Engineer: The target is a y4mF family transcriptional regulator from Brevibacillus: MESLTWLDQLEPSNEAEWLVLARKKLGLTQGELSIKTKYSAITISKIENGKSSMTPYFKQQMSVLLKEKEVI

The starting minibinder is: PSEAAIEGFTRRLKELIRLDGFDVDSPEAIARLRAIAEAMLSGDEERAHRIVSKHFNISVPALDMLSRRIIRRIRAAQ

Backbone model:
Amino acid sequence: MESLTWLDQLEPSNEAEWLVLARKKLGLTQGELSIKTKYSAITISKIENGKSSMTPYFKQQMSVLLKEKEVI
Amino acid sequence: PSEAAIEGFTRRLKELIRLDGFDVDSPEAIARLRAIAEAMLSGDEERAHRIVSKHFNISVPALDMLSRRIIRRIRAAQ
Repeated sequence: MESLTWLDQLEPSNEAEWLVLARKKLGLTQGELSIKTKYSAITISKIENGKSSMTPYFKQQMSVLLKEKEVI
Repeated sequence: PSEAAIEGFTRRLKELIRLDGFDVDSPEAIARLRAIAEAMLSGDEERAHRIVSKHFNISVPALDMLSRRIIRRIRAAQ
């Protein structure tokens, strides 16, 4: 079941929206993403809530993960 | 807002929240999700943000992104 194709219709307008959408496309919780990226779940939560910015390195890690899963 | 629009928004919200492992099927969860959907469709974003932050730990940006898409689809169908 490819129940997540509707996520491709969502259009993020900022980094917070982009990160939360990217994580959900990967099918990961914030904790699981924390393990894969070595960023804390607290940091991920802050970024997704607009309380902190993504580093270029974190954004690159997310882009690689999305490309590997072919969700971009 | 129509009952159909509320149910459609609620369904998408459940799908979005279920990816984080939340219970979205209990009567209490469904009631809260419907309240969020109704608030967003009625333009009461502040109420919707309070409910989602208190009960689901889903980010406000995720809710806003979903809301913009659903509202745009509703307007395009008119």

Analyst: The structures and binding effects here are model predictions, so experiments might show something different.

Engineer: What happens with R to M at position 12 of the binder, plus L to E at position 16?

Analyst: A predicted loss. Both original residues, in helix 1, rest against target W6, and L16 also meets target K24. The candidate has no reliable pose. A charge beside tryptophan may be costly, but the mutations aren't separated.

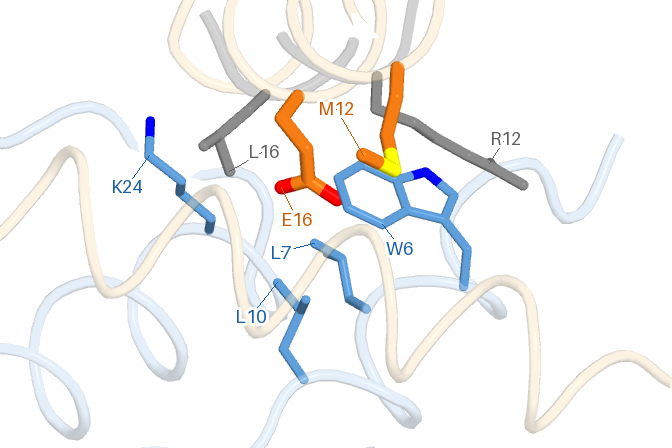
R to M at position 12 and L to E at position 16, overlaid on the earlier pose near target W6 and K24, with old side chains gray, new ones orange and target residues blue. The close-ups each come from a single predicted structure, whose polar contacts are dashed; the text follows the consensus of the predictions, so the two can differ.

Engineer: And P to L at position 61?

Analyst: Also a predicted loss. The proline, in helix 4, nestles against target A16, E17, E48 and N49. With leucine the docking is uncertain, perhaps because this spot suits a compact ring.

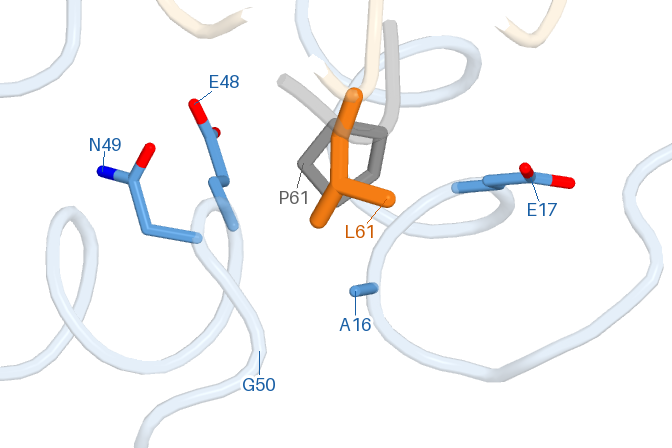
P to L at position 61, with target A16, E17, E48 and N49.

Engineer: How about R to H at position 12?

Analyst: The prediction is essentially unchanged, so the start remains the current lead. Histidine lies against target W6 as arginine does, suggesting either flat group serves.

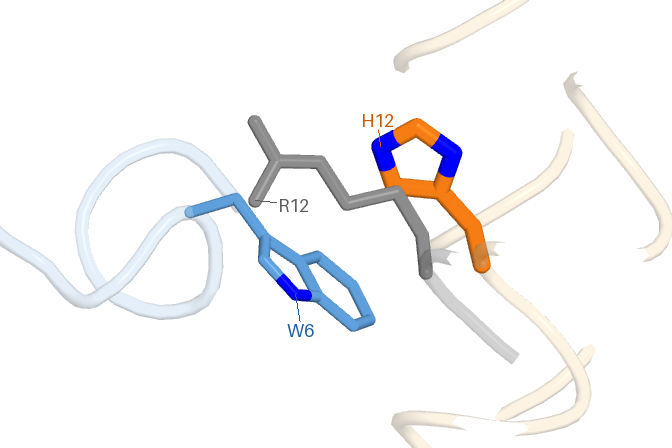
R to H at position 12, beside target W6.

Engineer: R to K at position 68?

Analyst: That brings a predicted loss. Arginine hydrogen-bonds to the backbone of target E11 and forms a salt bridge with target E17. The lysine candidate cannot be placed confidently, so positive charge alone seems insufficient.

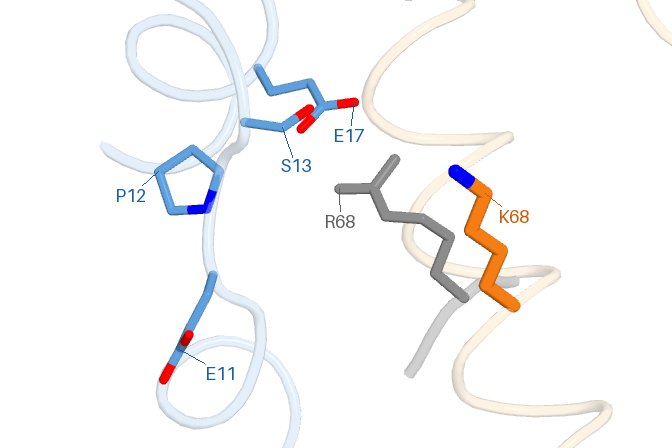
R to K at position 68, with target E11 and E17.

Engineer: What about V to L at position 60 with R to Y at position 69?

Analyst: A large predicted gain, and this becomes the current lead. Position 60 only grazes target N49 either way. Tyrosine gives up arginine's hydrogen bond to target Q9, but packs against target W6 as well as Q9 and L10. Binder R72 also gains a hydrogen bond to target Q9's backbone. Aromatic packing plausibly helps, though neither mutation is tested alone.

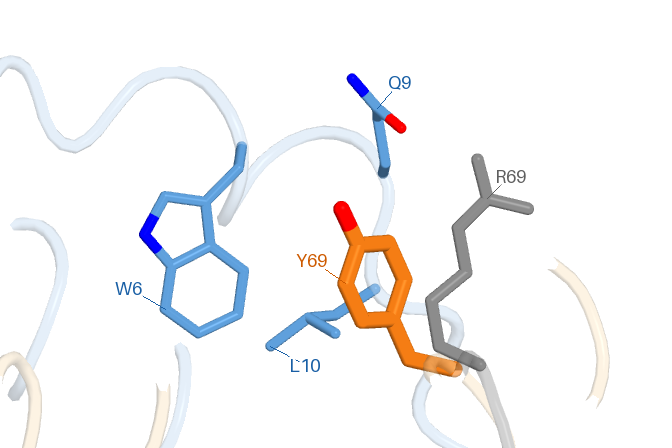
R to Y at position 69, with target W6, Q9 and L10.

Engineer: From there, M to R at position 65?

Analyst: The predicted loss is large. Methionine fits among target L10, P12, E17 and L21, whereas arginine leaves no dependable pose. This mostly nonpolar patch probably resists burying a charge.

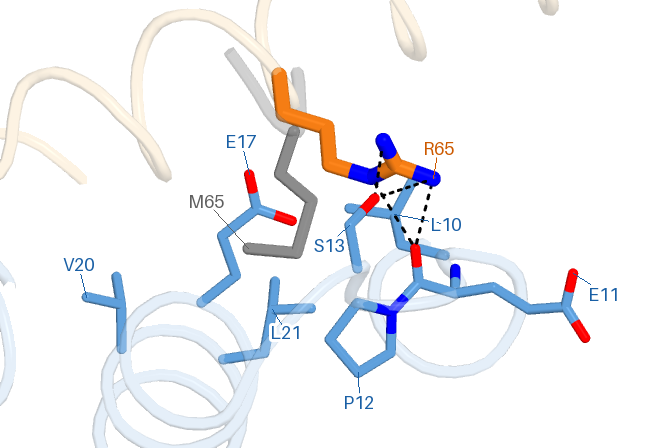
M to R at position 65, with target L10, P12, E17 and L21.

Engineer: And Y to E at position 69?

Analyst: Another large predicted loss. Glutamate keeps target L10 but loses W6 and Q9, which supports the idea that the ring's broad surface matters.

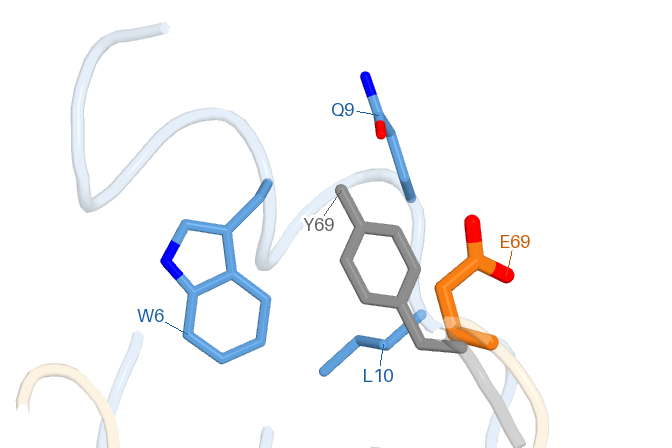
Y to E at position 69, with target W6, Q9 and L10.

Engineer: What does E to K at position 15 do?

Analyst: It gives a large predicted loss. Glutamate, in helix 1, touches target L4 and W6 and hydrogen-bonds to W6. Lysine meets only target S3, and it cannot accept a hydrogen bond from tryptophan's ring NH, which may explain the result.

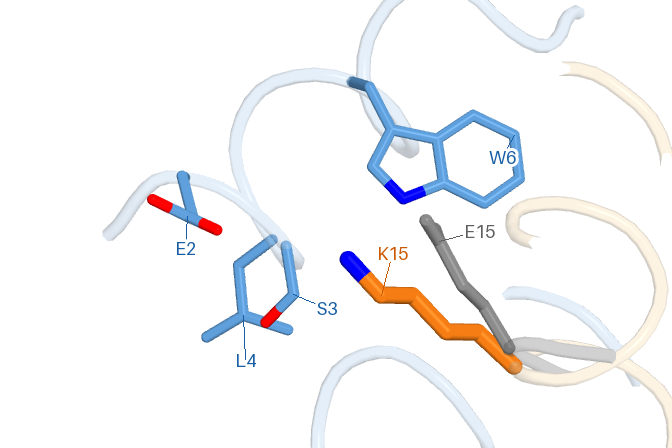
E to K at position 15, with target S3, L4 and W6.

Engineer: E to G at position 15, together with R to W at position 73?

Analyst: A large predicted loss, with no trustworthy pose. Glycine removes the side chain that meets target L4 and W6, while tryptophan adds bulk where arginine merely brushes target Q9. Either could contribute.

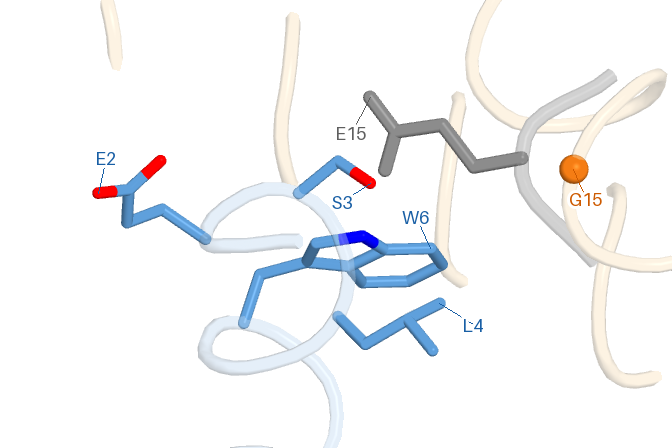
E to G at position 15, with target L4 and W6.

Engineer: What about E to I at position 15 and R to E at position 68?

Analyst: This pair also shows a large predicted loss. Isoleucine touches target E2 and W6 but makes no hydrogen bond. Binder E68 loses arginine's links to target E11 and E17, possibly repelled by their like charge. Each mutation's share is unclear.

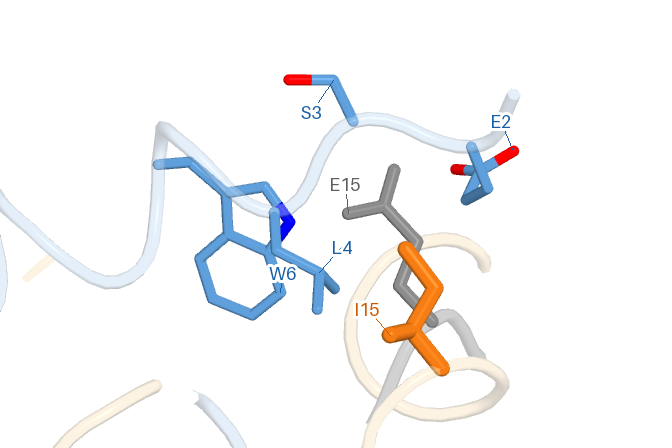
E to I at position 15, with target E2 and W6.

Engineer: And E to Q at position 15?

Analyst: A predicted gain, carried into the current lead. Glutamine keeps the hydrogen bond to target W6 and the contact with L4, and adds a hydrogen bond to target E2. Its neutral amide both donates and accepts, which likely suits that acidic neighbor.

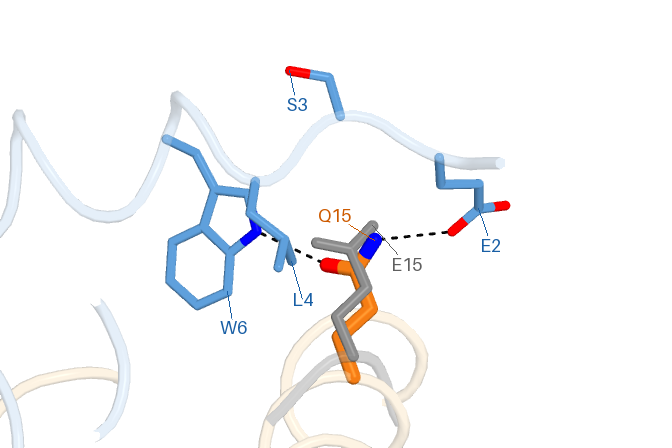
E to Q at position 15, with target E2, L4 and W6.

Engineer: How does L to F at position 16 fare?

Analyst: It comes out as a predicted loss. Phenylalanine retains target W6 and K24 and adds L7 and L10, while binder P61 loses target E17. The extra contacts don't explain a loss, though the ring might crowd the fit.

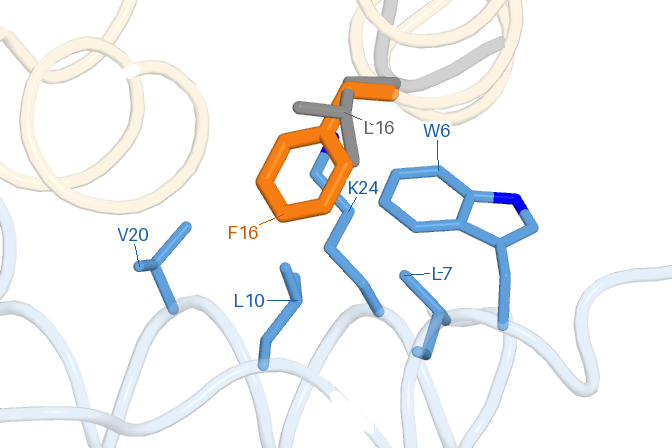
L to F at position 16, with target W6, L7, L10 and K24.

Engineer: R to Q at position 68?

Analyst: A large predicted loss follows. Glutamine holds neither target E11 nor E17, and binder R72 loses its salt bridge to target E11. Given lysine's result, this site seems to need arginine's reach and forked hydrogen-bonding tip.

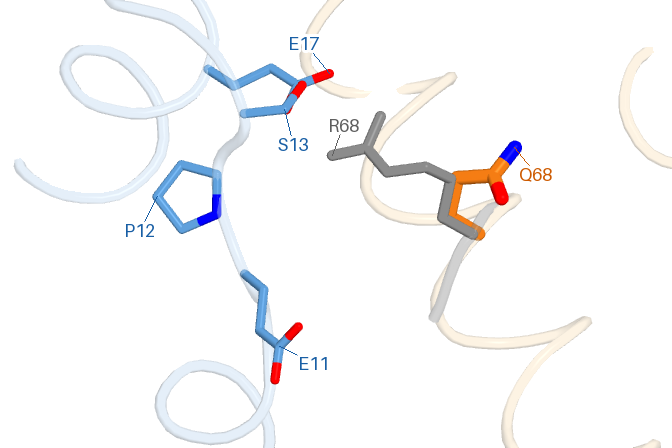
R to Q at position 68, with target E11 and E17.

Engineer: What about R to E at position 11 with L to V at position 16?

Analyst: Together they give a large predicted loss. Position 11 loses a faint contact with target E2, valine keeps leucine's contacts with target W6 and K24, and binder P61 loses target E17. Charge repulsion or looser packing is possible, but the contacts don't settle it.

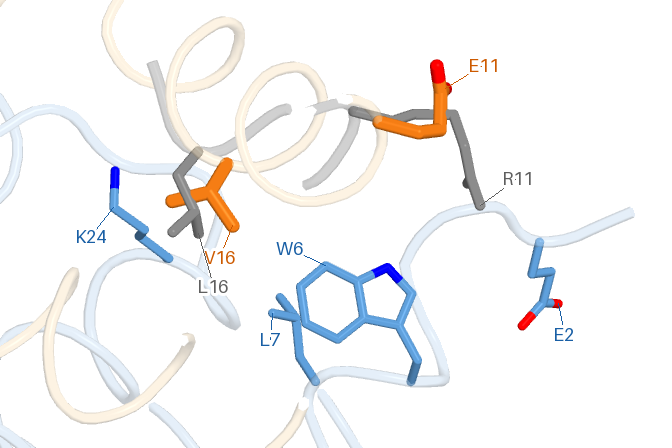
R to E at position 11 and L to V at position 16, with target E2, W6 and K24.

Engineer: And L to K at position 60?

Analyst: A predicted loss. Both side chains only skim target N49, so the contacts offer no explanation.

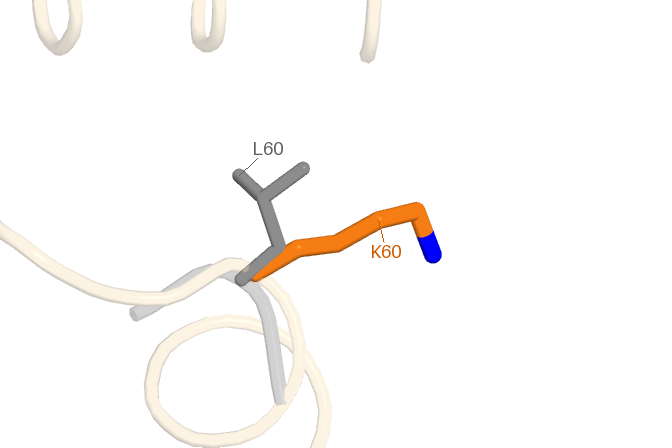
L to K at position 60, with no target residue near enough to draw.

Engineer: R to K at position 11, plus D to R at position 64?

Analyst: That yields a predicted gain, and both join the current lead. Lysine drops the marginal contact with target E2, and position 64 stays at the fringe of target E17. Binder S59 regains target N49, while binder P61 loses target E17. Swapping negative for positive near that glutamate may help, but neither mutation is isolated.

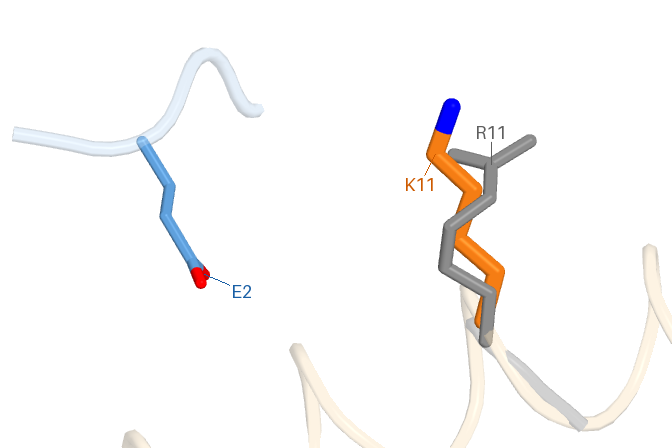
R to K at position 11, with target E2.

Engineer: What about L to I at position 19 and D to Q at position 20?

Analyst: A large predicted loss, with the binder's placement uncertain. Leucine lies against target L4 and K24, and aspartate forms salt bridges with target R23 and K24. Losing the charge, reshaping the leucine, or both could be responsible.

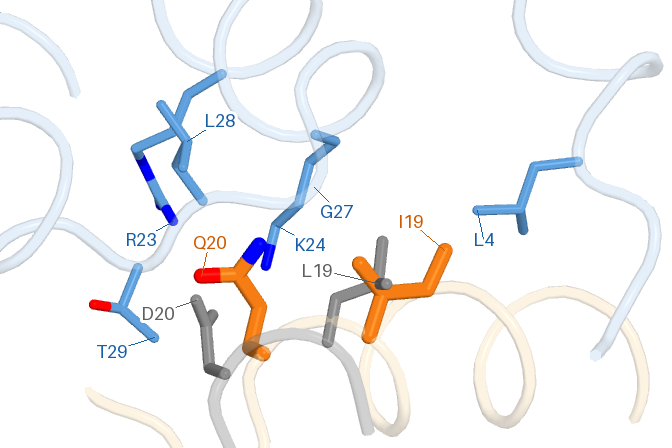
L to I at position 19 and D to Q at position 20, overlaid on the earlier pose near target L4, R23 and K24.

Engineer: Which candidate is best overall?

Analyst: The one carrying K11, Q15, L60, R64 and Y69, a large predicted gain over the start with a confidently modelled interface.

Its sequence is: PSEAAIEGFTKRLKQLIRLDGFDVDSPEAIARLRAIAEAMLSGDEERAHRIVSKHFNISLPALRMLSRYIIRRIRAAQ

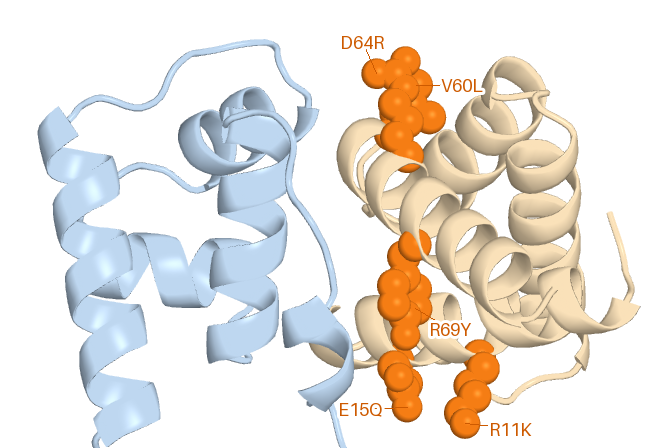
The whole final complex, with the target pale blue, the binder pale orange and side chains that differ from the start as orange spheres.

Engineer: So what does this target want from a binder?

Analyst: The predictions favor surrounding target W6 with binder side chains: arginine or histidine at 12, a hydrogen-bonding glutamine at 15, leucines at 16 and 66, and tyrosine at 69. Binder L19, compact P61 and nonpolar M65 extend the packing. Around it they favor complementary charges, with binder D20 facing target R23 and K24, and binder R68 and R72 facing target E17 and E11.

On the binder, they argue against lysine at 15 or 60, phenylalanine at 16, leucine at 61, arginine at 65, glutamate at 69, and replacing R68, even with lysine. Preferences at 11, 19, 20 and 64 are less certain, because those positions change only in pairs of mutations.